The target was small ribosomal subunit protein bS20 from Puia dinghuensis.

Target sequence: MANHKATKKDVRQAEKRRDRNRYYGKTTRNAIRDLRAIKEQKEAGEKMPEVASMIDKLAKKGVIHKNKAANLKSKLARKVNSLAAAK

Starting nanobody, numbered sequentially along its chain: QVQLVESGGGLVQAGGSLRLSCAASGRTFRIWTMGWFRQAPGKEREIVGAIVSSGRPLYYADSVRGRVTISRDYAQNTVYLQMNSLKPEDTAVYYCAASKRLLTGEYIEPSDFDYWGQGTQVTVSS

Every structure and outcome here came from a model's prediction, and none from an experiment.

## Round 1: Position 29

We began with F29Y in the binder's CDR1, where phenylalanine lay against target K42, E43 and E46. On this change alone, the variant was predicted to bind more tightly than the start, and it became our reference.

Tyrosine kept the same neighbors, while binder S53 lost a hydrogen bond to target E43. A hydroxyl may have suited this charged patch, but the contacts did not explain the gain.

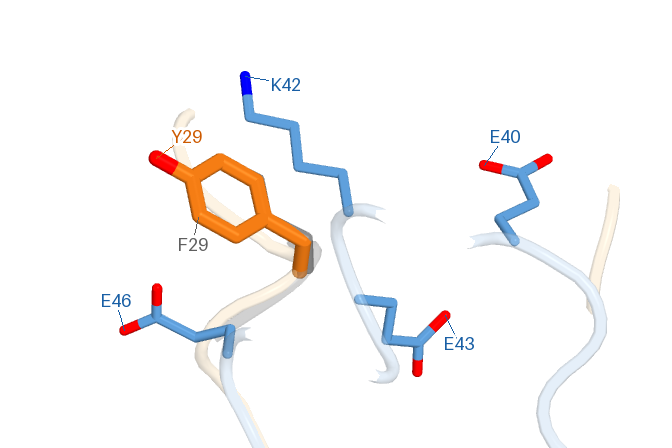
F29Y beside target E40, K42, E43 and E46, with the old side chain gray, the new one orange and target residues blue. Throughout, dashed lines are the polar contacts of just the one model drawn; only those that persist from model to model count as bonds in the text.

## Round 2: Positions 56, 102 and 106

Next came R56Y in CDR2, with L102H and E106R in CDR3. R56 had touched target N30 and formed a salt bridge with D34. L102 had met target A31 and bonded through its backbone to E50, and E106 had rested on target Y23. The computed result was much weaker binding.

H102 gained a hydrogen bond to target D34, but Y56 only grazed R33, and R106 found no stable partner. Losing the salt bridge and the hydrogen bonds from binder positions 32 and 102 to target E50 may have outweighed that gain.

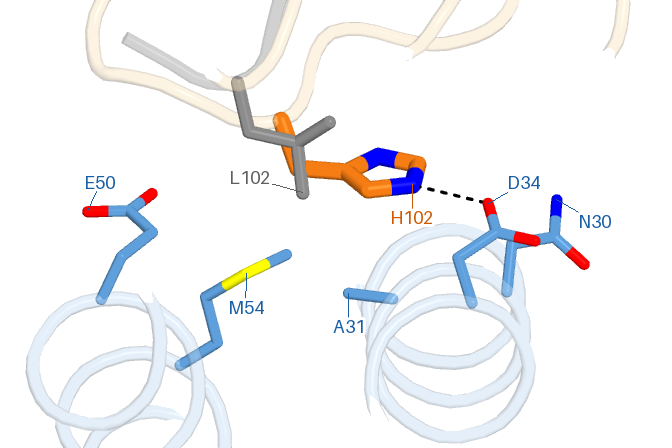
L102H with target N30, A31, D34, E50 and M54.

## Round 3: Positions 29, 54 and 106

This round combined Y29Q, S54Y and E106I. Y29 had covered target K42, E43 and E46, S54 in CDR2 had hydrogen-bonded to target D34, and E106 had touched target Y23. Basically, the trio pushed predicted binding far downward.

The model could not place the binder reliably, so no single change could be blamed.

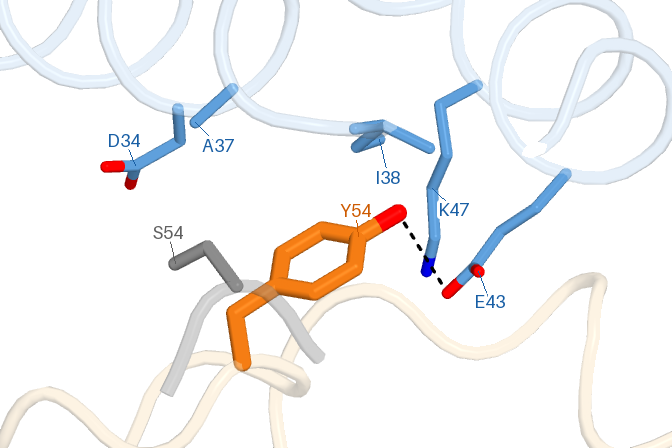
S54Y with target D34, A37, I38, E43 and K47.

## Round 4: Positions 29, 30 and 102

Here we had Y29H, R30H and L102I. Y29 had occupied the target's K42 patch, R30 had made a salt bridge with target E46, and L102 had contacted target A31 and E50. Taken together, these were expected to bind far less tightly than the reference.

H29 added a hydrogen bond to target E40, but H30 left E46 and only brushed K47. I102 lay against target E50 and M54 without the backbone bond, possibly a costly loss.

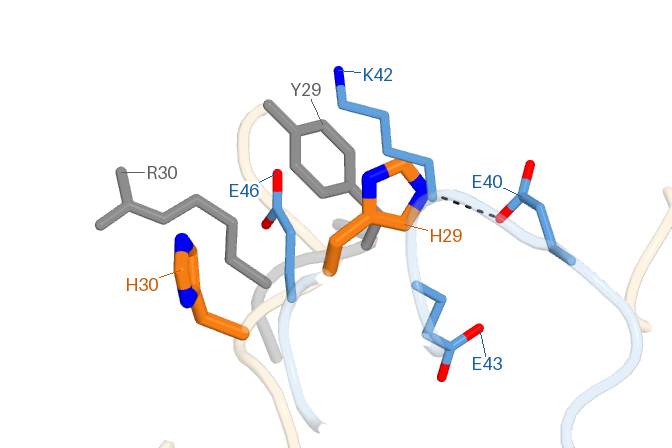
Y29H and R30H with target E40, K42, E43 and E46.

## Round 5: Positions 53, 54 and 106

Then came S53F, S54R and E106L. The two CDR2 serines had hydrogen-bonded to target K47 and D34, respectively, and E106 had met target Y23. The calculation gave much weaker binding.

No dependable binding arrangement emerged. Two large side chains replacing neighboring serines may have crowded the loop.

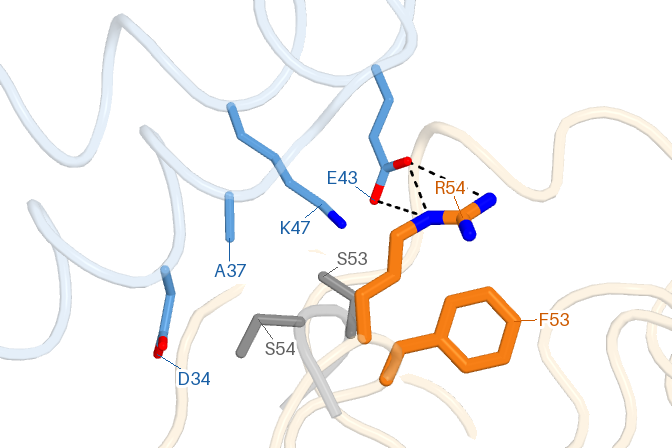
S54R and S53F with target D34, A37, E43 and K47.

## Round 6: Positions 29, 56 and 102

Y29H returned, now with R56S and L102Y. The outgoing residues had engaged the target's K42 patch, its N30 and D34, and its A31 and E50, respectively. In short, predicted binding fell a long way.

The binder's placement was uncertain. Serine was probably too short to replace arginine's reach to target D34, though it was not tested separately.

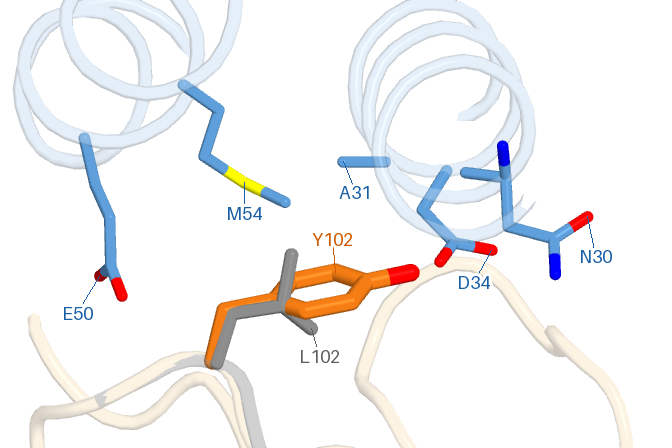
L102Y laid onto the earlier design's pose, with target N30, A31, D34, E50 and M54.

## Round 7: Positions 30 and 54

The next pair was R30M and S54T. R30 had formed a salt bridge with target E46, and S54 had hydrogen-bonded to target D34. This variant was predicted to bind more tightly than the reference, and we carried both changes forward.

M30 still leaned on target E46, so that salt bridge appeared dispensable. T54 kept the hydrogen bond and also reached target I38, plausibly through its extra methyl group. Binder framework residue Y74 came against target E43. Either change could have supplied the benefit.

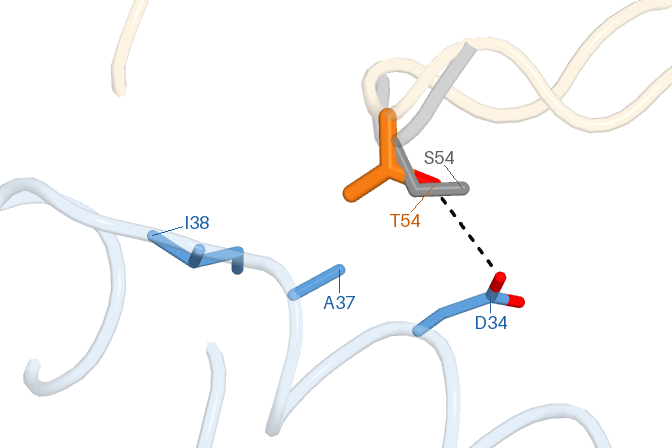
S54T with target D34, A37 and I38.

## Round 8: Positions 53 and 104

We moved to S53N and T104N. S53 had bonded to target K47, while T104 in CDR3 had made two hydrogen bonds to target Y23 and touched T27. Computed binding came out far weaker.

The model settled on no trustworthy complex. Asparagine also forms hydrogen bonds, but its length and geometry may not have suited sites held by short hydroxyl side chains.

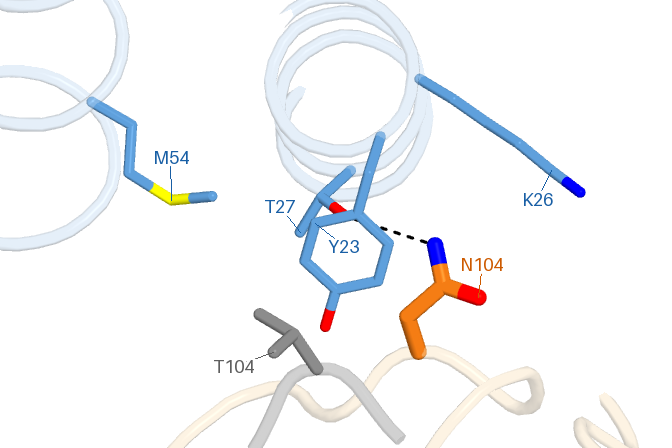
T104N with target Y23, K26, T27 and M54.

## Round 9: Positions 52 and 106

V52A and E106D each trimmed a side chain. V52 in CDR2 had rested against target D34, and E106 had only skimmed target Y23. Essentially, the pair drove predicted binding sharply down.

The binder had no well-defined position, and such modest contacts did not explain so large a drop.

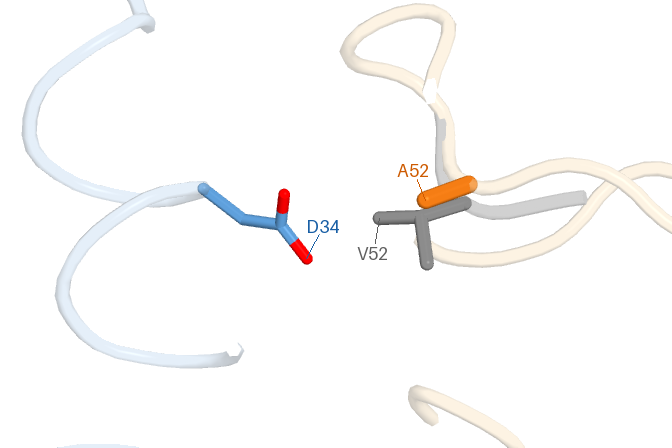
V52A with target D34.

## Round 10: Positions 53 and 56

S53H and R56F put two rings into CDR2. S53 had bonded to target K47, and R56 had engaged target N30 and D34. The variant was expected to hold the target far less tightly than the reference.

Its placement was unreliable. Phenylalanine could offer target D34 no hydrogen bond, and every replacement of S53 had now accompanied a large loss, although always alongside other changes.

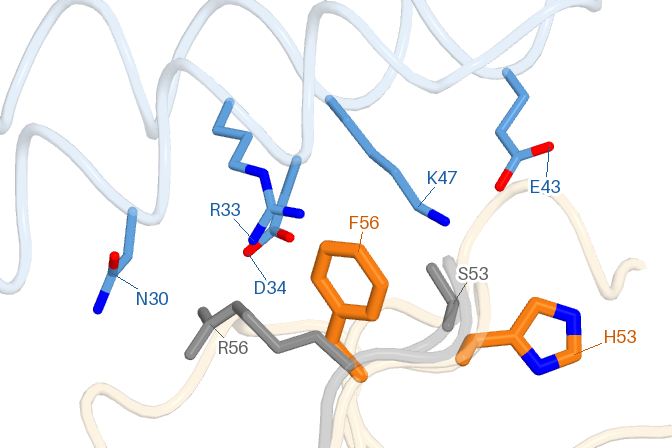
R56F and S53H laid onto the earlier design's pose, with target N30, R33, D34, E43 and K47.

## Round 11: Positions 29, 56 and 102

This round joined Y29K with R56Y and L102H. Y29 had lain on target K42, E43 and E46, R56 had paired with target D34, and L102 had contacted target A31 and E50. The computation gave tighter binding, and this became the reference.

K29 kept its neighbors and added a salt bridge to target E40 and a backbone bond to K47. A positive charge plausibly suited this glutamate-rich patch. Y56 hydrogen-bonded to target R33 and D34. H102 also bonded to D34, retained the backbone bond to E50, and touched N30, A31 and M54. Binder W32 gained contacts with target L35, E50 and the K47 backbone, while binder S53 and T54 lost their hydrogen bonds.

R56Y and L102H had also appeared in round 2, with E106R and without the new residues at 29, 30 and 54. Their value seemed to depend on their company.

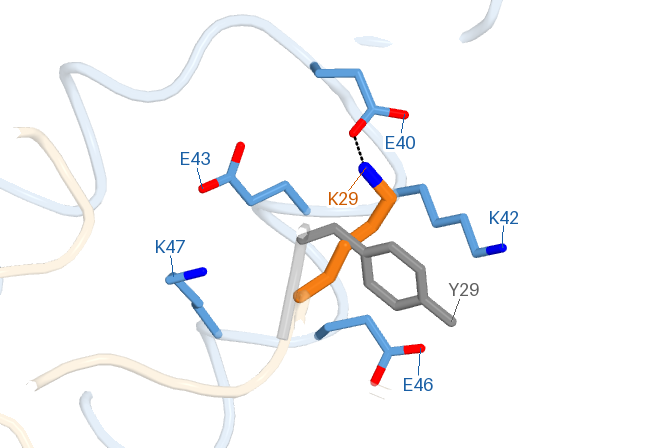
Y29K with target E40, K42, E43, E46 and K47.

## Round 12: Positions 32, 101 and 102

Next were W32Y, R101T and H102I. W32 in CDR1 had spanned target D34, L35, K47, E50 and V51. R101 in CDR3 had touched target E50, and H102 had bonded to D34 and E50. Put simply, predicted binding dropped steeply.

No convincing complex formed in the model. Tyrosine probably could not cover tryptophan's footprint, and isoleucine lacked histidine's hydrogen-bonding side chain.

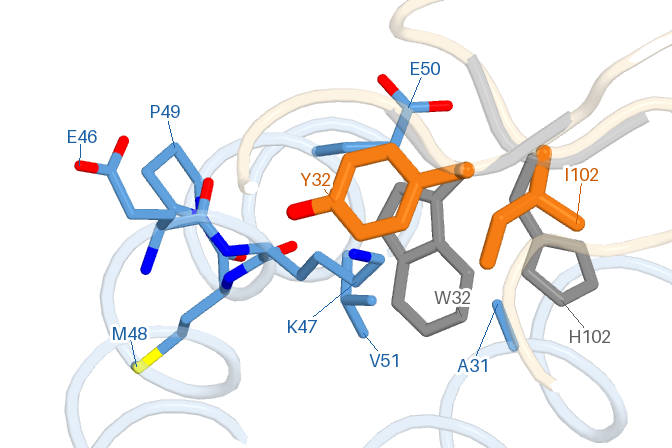
W32Y and H102I laid onto the earlier design's pose, with target A31, E46, K47, E50 and V51 among the residues drawn.

## Round 13: Positions 56 and 101

We then tried Y56N and R101I. Y56 had bonded to target R33 and D34, and R101 had lain against target E50. Together, they were predicted to bind much less tightly than the reference.

N56 made no lasting contact and I101 scarcely reached E50, although binder E106 now met target Y23. Both replacements were probably too short, and isoleucine also removed a positive charge near a glutamate.

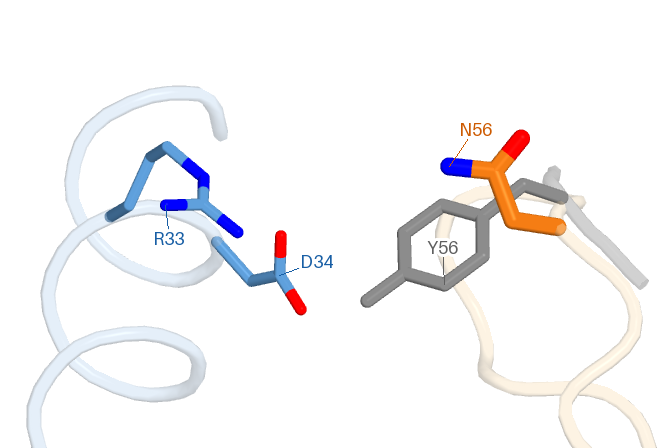
Y56N with target R33 and D34.

## Round 14: Positions 54 and 107

T54M and Y107M introduced two methionines. T54 had touched target I38, and Y107 in CDR3 had touched target Y23. Computed binding was about the same, so the reference stayed.

M54 reached target D34 as well as I38, and M107 kept the Y23 contact, while binder M30 slipped off target E46. Both sites apparently tolerated a flexible, nonpolar side chain.

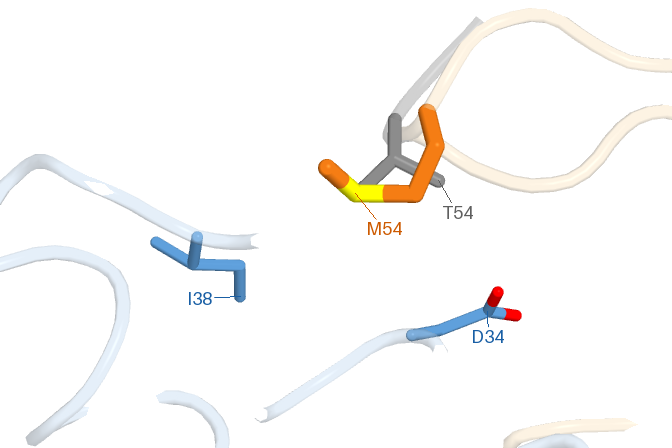
T54M with target D34 and I38.

## Round 15: Positions 29 and 56

K29E came with Y56M. K29 had formed a salt bridge with target E40, and Y56 had bonded to target R33 and D34. Basically, these sent predicted binding far lower.

E29 found a salt bridge with target K42 but lost E40 and E43, and M56 had no steady partner. Charge repulsion from the target's glutamates and the missing tyrosine hydroxyl were both plausible causes.

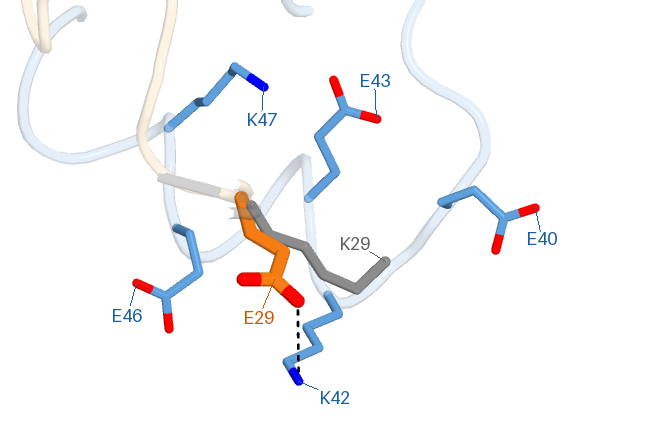
K29E with target E40, K42, E43, E46 and K47.

## Round 16: Positions 27 and 101

Here the changes were R27Y and R101G. R27 in CDR1 had made a salt bridge with target E46, and R101 had rested on target E50. The variant was expected to bind far less tightly than the reference.

The model gave no secure placement. Removing two positive charges facing glutamates may have been responsible, and glycine may also have loosened CDR3.

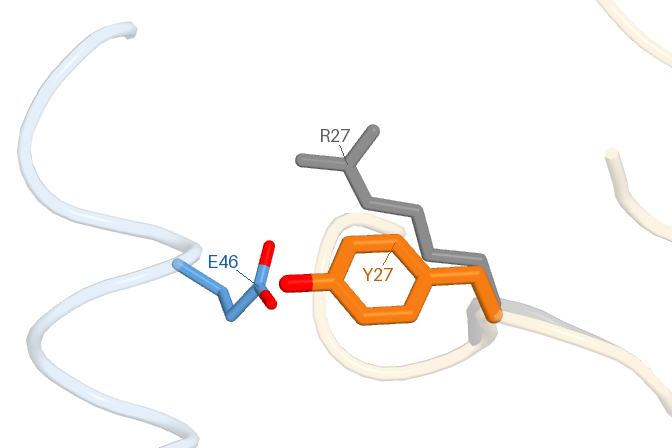
R27Y laid onto the earlier design's pose, with target E46.

## What the predictions favored

The best design came from round 11 and carried F29K, R30M, S54T, R56Y and L102H. Its interface was modelled with confidence, and it was predicted to bind far better than the start.

Final sequence: QVQLVESGGGLVQAGGSLRLSCAASGRTKMIWTMGWFRQAPGKEREIVGAIVSTGYPLYYADSVRGRVTISRDYAQNTVYLQMNSLKPEDTAVYYCAASKRHLTGEYIEPSDFDYWGQGTQVTVSS

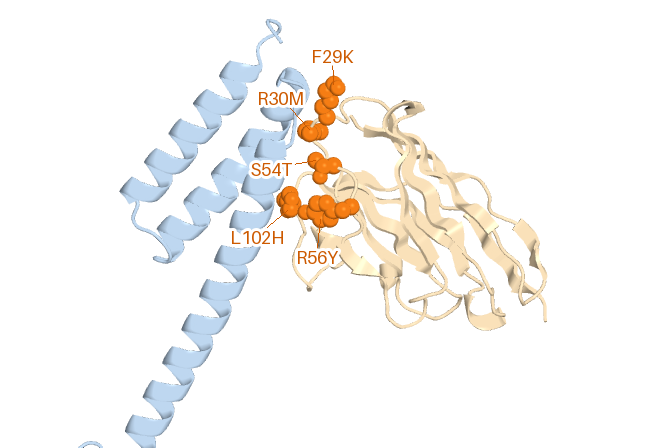
The whole final complex, with the target pale blue, the binder pale orange and side chains that differ from the start as orange spheres.

The predictions favored long, positive side chains facing the target's glutamates: binder R27 at E46, K29 at E40 and R101 at E50. They favored a broad aromatic at binder position 32, covering target L35, V51 and their charged neighbors, and polar rings at 56 and 102 that could hydrogen-bond to target D34. Backbone bonds from binder 29 and 31 to target K47, and from 102 to E50, supported these contacts. Methionine served at binder 30, and threonine or methionine at 54, beside target I38.

Most changes came in groups, so the cautions remained inferences. The predictions argued against enlarging binder S53, replacing W32, R101 or E106, placing a negative charge at 29, or leaving position 56 unable to reach and bond with target D34.